Interviewer: The target is a RelE/StbE family mRNA interferase toxin from an Omnitrophica bacterium, possibly just one domain: MSYILLRAFVKKFDSYRAIEQKTIVEVIDDIKKYFETNQASHGLRIKKLFGKIYEARINIHLRIAFFRNKDVVKFFCLGNHSDIQRCLKSFRKLLK

The starting binder is a nanobody, numbered sequentially along its chain: EVQLVESGGGLVQAGGSLRLSCVASGITSSRYYEAWYRQPPGNERDWVATISYSKTNYADSVKGRFTVSRDNAKNTLYLQMNSLEPEDTATYYCWDLMIIIWGQGTLVTVSS

The predicted pose of the binder on its target:
């Protein structure tokens, strides 16, 4: 499995405080474990949005959007509901 | 093939110092956000310190005593630990955001 963080995700990650960054790291690690073991850790909430695009909810204000194709996982968006919707519009164009 | 390998742990008396190293091996891109975590015996893994480009952040319990740094030429992350206390006893792990892996850990034991 190959995991890639796109530039927009990294830029948004850098804008958070250390406590939020710690939480985001833990969820990223949980997502990796889920795909490598087919077992979700306690509290991990992943849902399929459409196609090969998924969302993991960190809390009511913070979510991660990622794309999975075969053995590649790309993290492309991080933020609240509005941030995710904005990223989905942009990312859809890149998939074409 | 990318691995993170921690080293530099050992037994040290309270008040002492250690420097931990985390070497990334294999083909890696630019390193960005890296962290030290620790797992005390019988407890959950706790965050210790992060370095993001040149910005550093520390857990309150280690602030002023620990310093995280990076040598990009050697592809190595460091944790300088000073004024060690028995509560610092743990297995120390490094983590890298761009690689998304944990190292194997290095044990630090601080005796009184």
């Amino acid at each position: 499995m190959s995991y890639i963080l796109l530039r927009a995700f990294v830029k948004k990650f850098d804008s958070y405080r250390a406590i939020e960054q710690k939480t985001i790291v833990e969820v990223i690690d949980d997502i990796k474990k889920y795909f490598e073991t087919n077992q979700a850790s306690h509290g991990l909430r992943i849902k399929k949005l459409f196609g090969k695009i998924y969302e993991a909810r960190i809390n009511i204000h913070l979510r991660i959007a990622f794309f999975r194709n075969k053995d590649v996982v790309k993290f492309f968006c991080l933020g609240n509901h509005s941030d995710i919707q904005r990223c989905l519009k942009s990312f859809r164009k890149l998939l074409k | 093939e990318v691995q993170l390998v921690e080293s530099g742990g050992g037994l040290v008396q309270a008040g002492g110092s250690l420097r931990l190293s985390c070497v990334a091996s294999g083909i890696t891109s630019s390193r960005y956000y890296e962290a030290w975590y620790r797992q005390p015996p019988g407890n959950e893994r706790d965050w210790v310190a992060t370095i993001s480009y040149s910005k550093t952040n520390y857990a309150d319990s280690v602030k002023g005593r620990f310093t995280v740094s990076r040598d990009n030429a050697k592809n190595t992350l460091y944790l300088q630990m000073n004024s060690l206390e028995p509560e610092d006893t743990a297995t120390y792990y490094c983590w890298d955001l761009m690689i998304i892996i944990w190292g194997q850990g290095t044990l630090v034991t601080v005796s009184s």

Where do they meet?

Designer: On a mostly helical face of the target. The binder's CDR1 covers target V10, F13, D14, Q21 and V25, and CDR2 touches target A18. CDR3 reaches a hydrophobic patch around target L5, F13 and I28, while framework tryptophans meet target K22 and D29. Nothing here is measured: every structure and every effect on binding is computed.

Interviewer: Any predicted binding penalty from Y32V, Y53R, N57L and L97F together?

Designer: None; it's a predicted bonus, and this becomes the best design so far. In CDR1, V32 gives up tyrosine's hydrogen bond to target D14 and its contact with V10. In CDR2, R53 forms a salt bridge with that aspartate, where Y53 has no lasting contact, and L57 extends from target A18 to I19. In CDR3, F97 keeps target L5 and F13 and adds F9 and V10. Charge pairing and broader hydrophobic cover both plausibly help, though no swap can claim the gain alone.

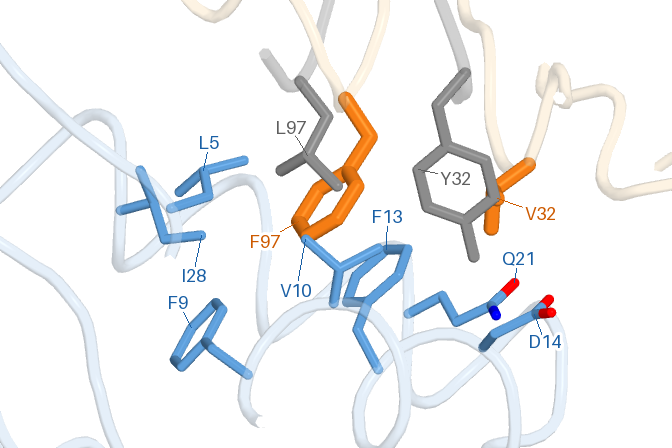
L97F and Y32V near target L5, F9, V10, F13 and D14, with old side chains gray, new ones orange and target residues blue. These views use one predicted model apiece and draw its polar contacts as dashes; the text goes by what most predictions agree on, which may be fewer bonds.

Interviewer: Are E34Q and S54R likely to make the binder stickier?

Designer: No, binding is likely unchanged, so neither is kept. Binder position 34 makes no steady contact either way. Unlike serine, R54 pairs with target D14, hydrogen-bonds to its backbone and touches S15. However, binder S52 loses target A18 and Q21, which may offset that.

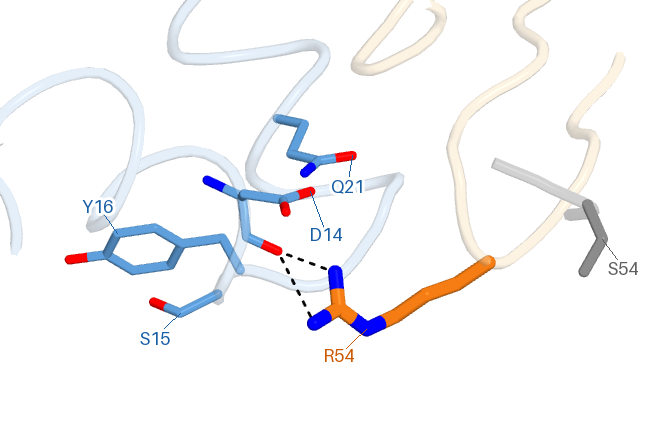
S54R near target D14, S15 and Q21, with the old binder laid onto the new pose.

Interviewer: Classify the predicted effect of Y33F, L57R and F97I on affinity: enhancing, neutral or detrimental?

Designer: Strongly detrimental, with no reliable predicted complex, so I can only reason from the old contacts. Binder Y33, which lies against target F13, Q21, K22 and V25, loses its hydroxyl. Position 97 loses its ring, and arginine puts charge beside nonpolar target A18 and I19. Any of these could matter, and none is kept.

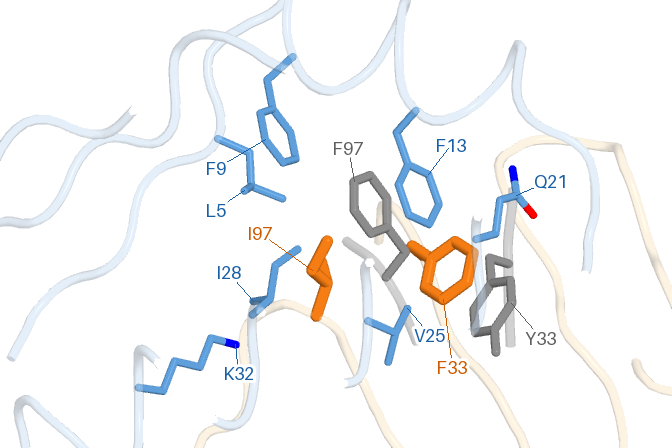
F97I and Y33F near target L5, F9, F13, Q21 and V25.

Interviewer: Characterise the expected binding outcome of S52N with L57A.

Designer: Severely impaired in the prediction, with no dependable pose, so both are dropped. Binder S52 touches target A18 and hydrogen-bonds to Q21, and asparagine needs more room there. Alanine at 57 may be too short to cover target A18 and I19 as leucine does.

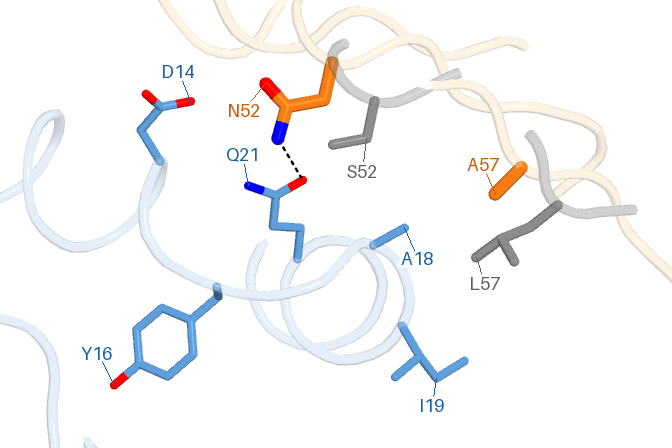
S52N and L57A near target A18, I19 and Q21.

Interviewer: Would a variant with V32F, L57S, W95R and F97M outcompete the best design so far?

Designer: No, it is predicted to lose badly, and its placement is uncertain. V32F adds bulk beside target F13 and D14, and L57S removes nonpolar cover from A18 and I19. In CDR3, W95R puts charge by target V25, and F97M trades a ring for a flexible chain. Hydrophobic packing probably suffers, and none is kept.

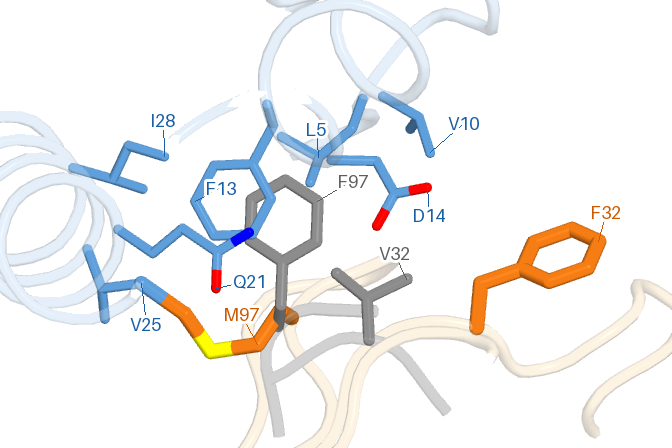
F97M and V32F near target L5, V10, F13 and D14.

Interviewer: Is a variant with V32L, S52Y, R53S and I100K expected to keep, gain or lose binding?

Designer: Likely to lose a great deal; no convincing complex emerges, and it is discarded. Serine cannot replace R53's salt bridge to target D14, and binder positions 32 and 52 both grow. In CDR3, I100 rests on target Y3 and L5, with a backbone hydrogen bond to K32, so lysine there could bring like charges together.

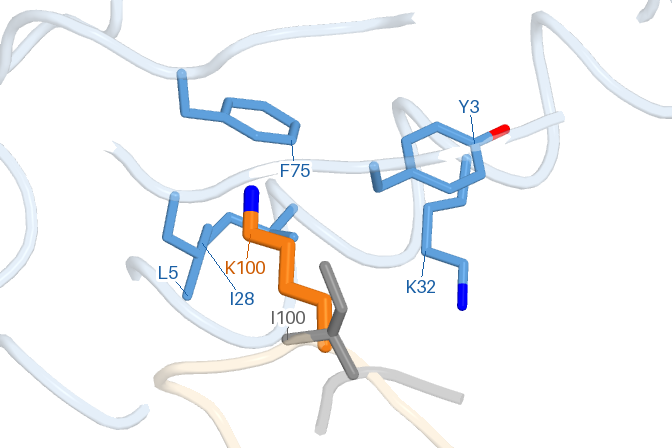
I100K near target Y3, L5 and K32, with the variant laid onto the earlier pose.

Interviewer: Is a binding penalty predicted for V32I, Y33I, I100L and I101Y?

Designer: Yes, a heavy one, and the variant cannot be placed reliably, so it is dropped. Losing binder Y33's broad ring against the target's helices is one suspect. V32I and I100L subtly reshape existing contacts, while I101 only grazes target K32. Their effects cannot be separated.

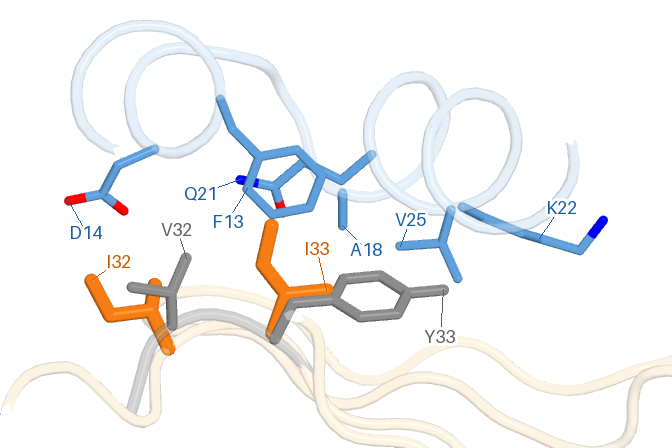
Y33I and V32I near target F13, D14, Q21 and V25, with the variant laid onto the earlier pose.

Interviewer: Should S30E and S52N make the binder stickier?

Designer: Yes, likely stickier, and both join the best design so far. N52 keeps serine's hydrogen bond to target Q21 but loses A18. Binder R53 now also lies against target D14, which V32 leaves. Position 30, in CDR1, has no steady contact before or after, so the contacts hardly explain the gain. The result does cast suspicion on L57A in the earlier pairing with S52N.

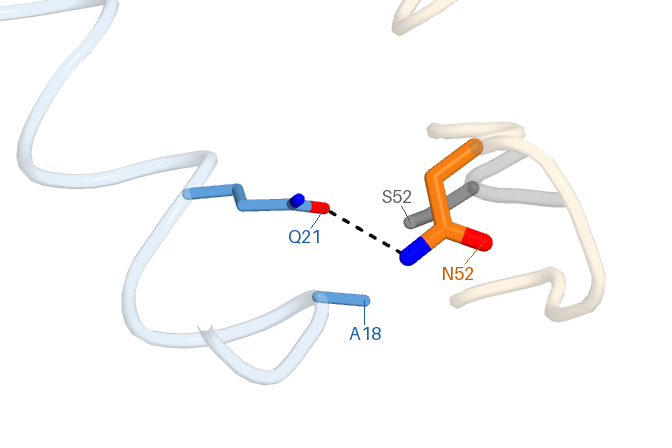
S52N beside target A18 and Q21.

Interviewer: How would you classify the modelled effect of V32Y and F97Y on affinity?

Designer: Sharply detrimental, with no trustworthy pose, and neither stays. Binder F97 sits among target L5, F9, V10, F13 and I28, where a hydroxyl might be buried without a partner. V32Y adds bulk by target F13, although the starting design accommodates that tyrosine.

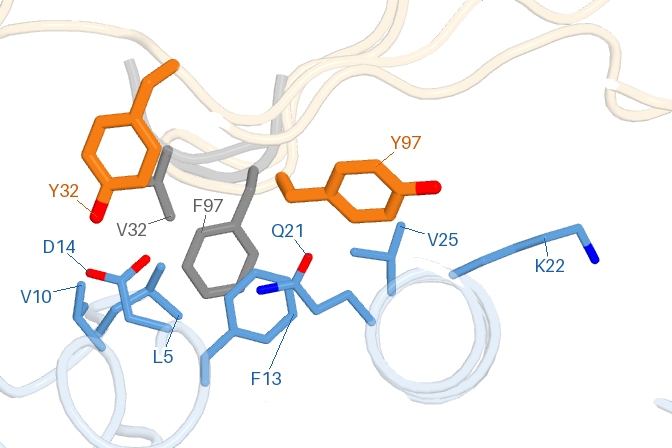
F97Y and V32Y near target L5, V10, F13 and D14, with the variant laid onto the earlier pose.

Interviewer: What binding outcome is predicted for S54R with L57M?

Designer: Improved binding, making this the best design so far. Where S54 has no steady contact, R54 forms a salt bridge with target D14 and hydrogen-bonds to the backbone of D14 and Y16. M57 keeps target A18 and I19 and adds K22, and binder V32 regains D14. Since S54R with E34Q makes no clear difference earlier, any benefit from the arginine may depend on its neighbours.

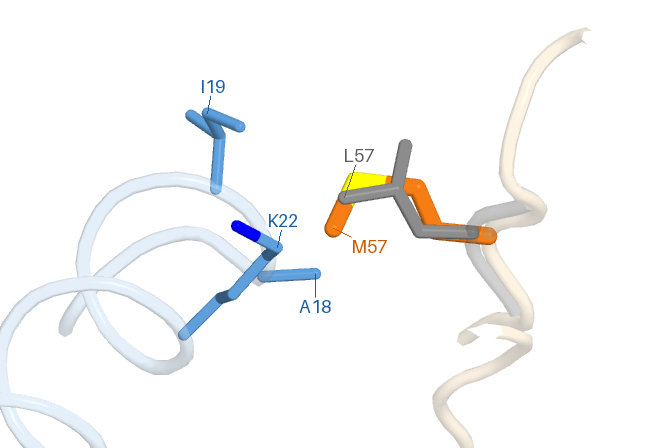
L57M beside target A18, I19 and K22.

Interviewer: Would K55S, M57L and I99V together outcompete the best design so far?

Designer: Yes, in the prediction they would, and all are carried forward. In CDR2, S55 brushes target A18, where lysine has no steady contact. L57 holds target A18 and I19 but lets go of K22, so that contact seems dispensable. Position 99, in CDR3, still makes no lasting contact, though neighbouring I100 gains target F75. These small shifts don't clearly account for the gain.

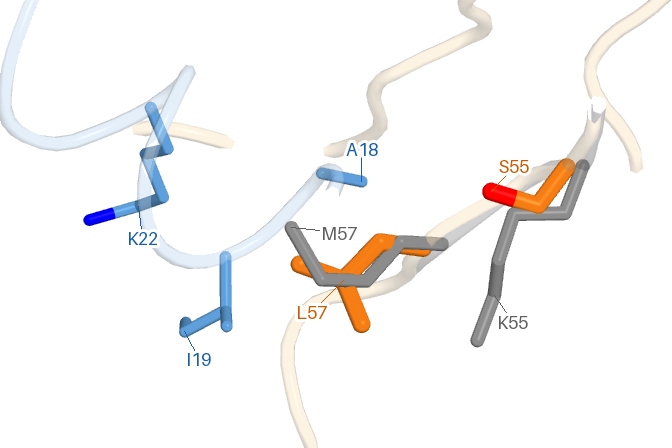
M57L and K55S near target A18, I19 and K22.

Interviewer: With N52M, R54T and F97Y, is binding expected to hold, rise or fall?

Designer: Likely to fall steeply, without a credible pose, so the variant is set aside. Methionine is a poor substitute for N52's hydrogen bond to target Q21, threonine lacks R54's reach and charge for D14, and tyrosine again brings a hydroxyl to the hydrophobic patch.

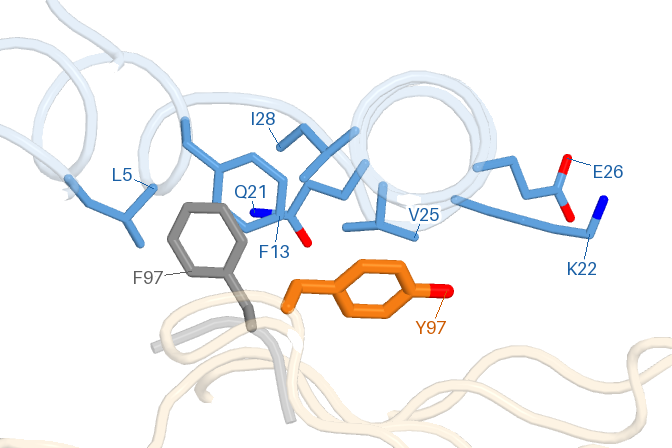
F97Y near target L5, F13, V25 and I28, with the variant laid onto the earlier pose.

Interviewer: Any expected binding penalty from Y33H, R53S, S55T and I100W?

Designer: Yes, a large one; the pose is unresolved and none is kept. Binder position 33 gets a smaller, more polar ring, and R53's salt bridge to target D14 goes. Tryptophan may crowd the space I100 fills against target L5, I28 and F75. S55T alters only a marginal contact with target A18.

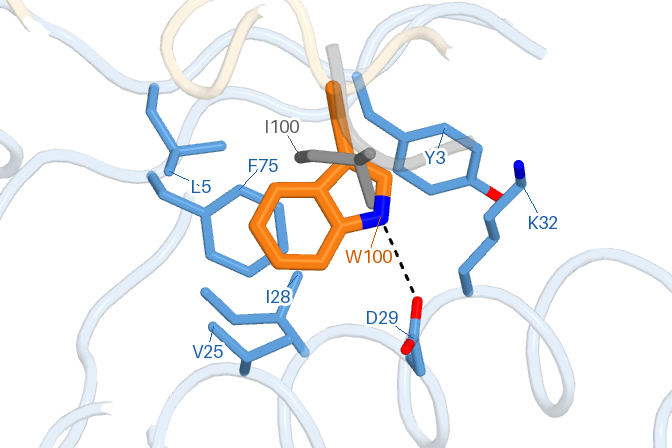
I100W near target L5, I28, K32 and F75.

Interviewer: Are Y33F and F97Y likely to make it stickier?

Designer: No, likely far less sticky, with no firm pose, so both are dropped. One hydroxyl leaves the area around target Q21 and K22, and another enters the nonpolar patch by L5 and F13. Every variant with F97Y fares badly, which suggests that patch dislikes polarity, but the swap never appears alone.

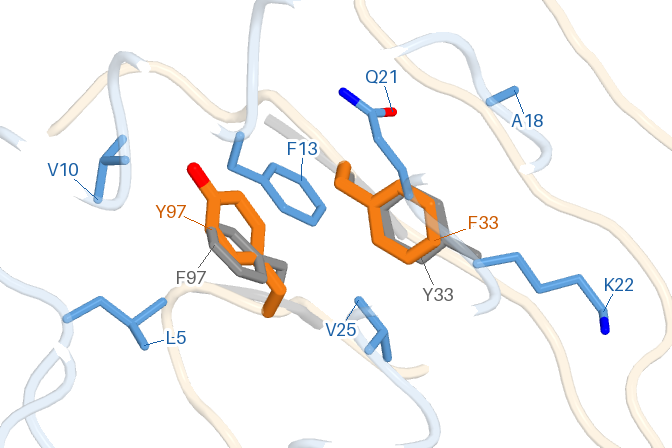
Y33F and F97Y near target L5, F13, Q21 and K22.

Interviewer: Are V32R, Y33S, S55G and F97W predicted to be enhancing, neutral or detrimental?

Designer: Very detrimental, with no reliable complex, and none stays. Arginine at 32 might suit target D14 but also sits by F13. Serine at 33 removes the ring covering target F13 and V25, tryptophan may overfill F97's site, and glycine may loosen CDR2.

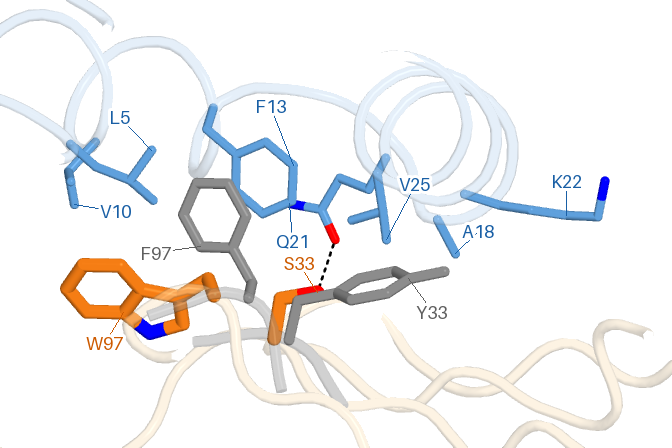
F97W and Y33S near target L5, V10, F13 and V25.

Interviewer: Characterise the predicted binding of N52Y with L57I.

Designer: Greatly impaired; the binder has no dependable placement, and the pair is discarded. Tyrosine may be too large for N52's spot by target Q21, as the earlier variant with S52Y also hints. Isoleucine stays nonpolar but branches closer to the backbone, which could fit target A18 and I19 less well.

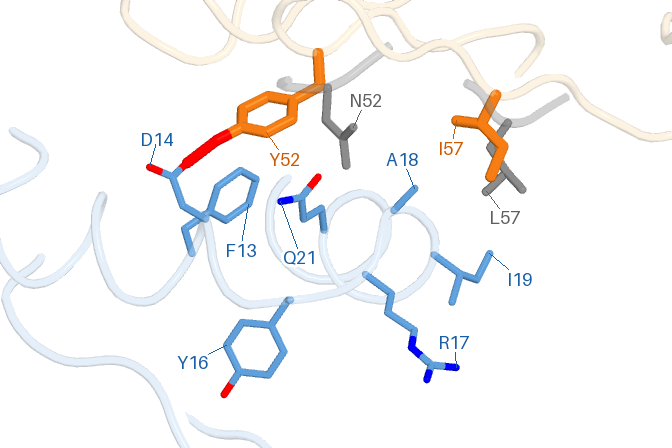
N52Y and L57I near target A18, I19 and Q21.

Interviewer: Would a variant with Y33R, R53Y, F97W and M98F outcompete the best design so far?

Designer: No, it is expected to lose by a wide margin, with its pose in doubt, so it is dropped. Y33R brings positive charge near target K22, and R53Y removes a salt bridge to D14. F97W and M98F both add bulk around target V10, possibly too much.

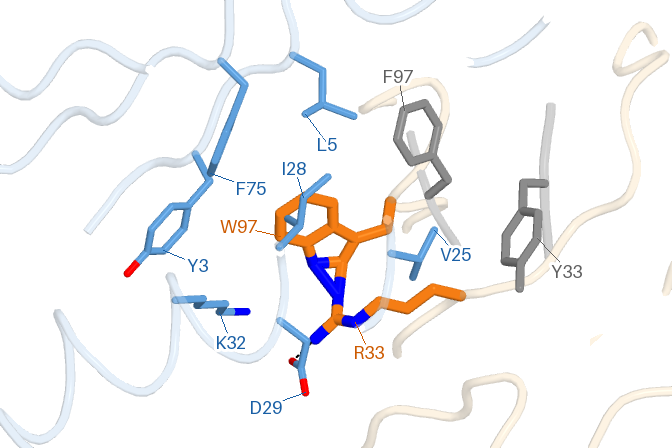
F97W and Y33R, with target Y3, L5, V25 and I28.

Interviewer: Is the R53H and I100Y variant expected to keep, gain or lose binding?

Designer: Likely to lose binding, though less drastically, and neither swap is kept. H53 offers target D14 a hydrogen bond in place of the salt bridge, and binder E30 now sits near that like-charged aspartate. Y100 touches target I28 and K32 and hydrogen-bonds to D29, but loses L5, F75 and the backbone bond to K32. Binder F97 trades target V10 and I28 for V25, and framework Y37 loses its hydrogen bond to target E26. Poorer charge pairing and displaced packing may both contribute.

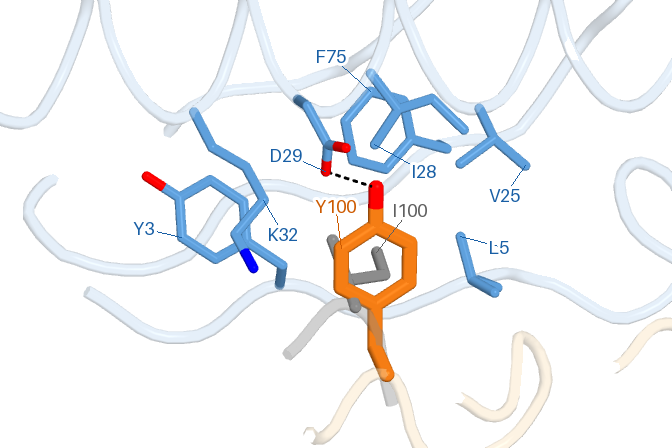
I100Y near target L5, I28, D29, K32 and F75.

Interviewer: Which design comes out best overall?

Designer: The one carrying S30E, Y32V, S52N, Y53R, S54R, K55S, N57L, L97F and I99V. It is predicted to bind far better than the start, with a confidently modelled interface: EVQLVESGGGLVQAGGSLRLSCVASGITSERVYEAWYRQPPGNERDWVATINRRSTLYADSVKGRFTVSRDNAKNTLYLQMNSLEPEDTATYYCWDFMVIIWGQGTLVTVSS

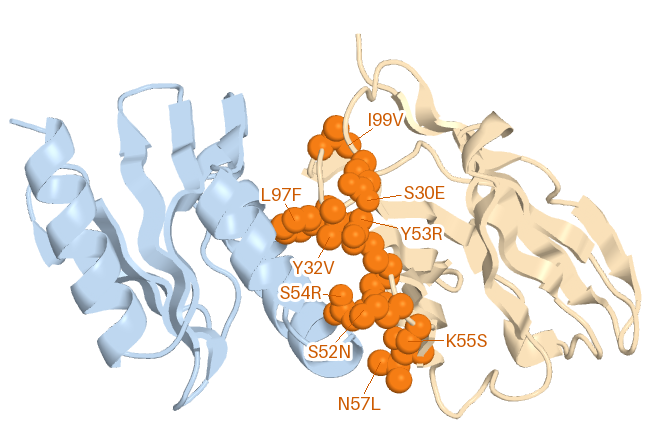
The final complex, with the target pale blue, the binder pale orange and side chains that differ from the start as orange spheres.

Interviewer: What does this target want from a binder?

Designer: The predictions favor a fitted hydrophobic core with polar contacts around it. In CDR3, that means phenylalanine at 97 against target L5, F9, V10, F13 and I28, and isoleucine at 100 against L5, I28 and F75, with W95 and M98 alongside. In CDR1, they favor compact V32 by target F13 and Y33 spanning F13, Q21, K22 and V25.

In CDR2, they favor arginines at 53 and 54 for target D14, a small hydrogen-bonding residue at 52 for Q21, and leucine or methionine at 57 over A18 and I19. Framework Y37, W47 and W102 meet target E26, K22 and D29 respectively.

They disfavor replacing binder Y33, adding bulk or polarity at 97 or 100, putting large residues at 52, shrinking or charging 57, and removing the positive charge facing target D14. Since the swaps all come in groups, those warnings are inferences rather than isolated effects.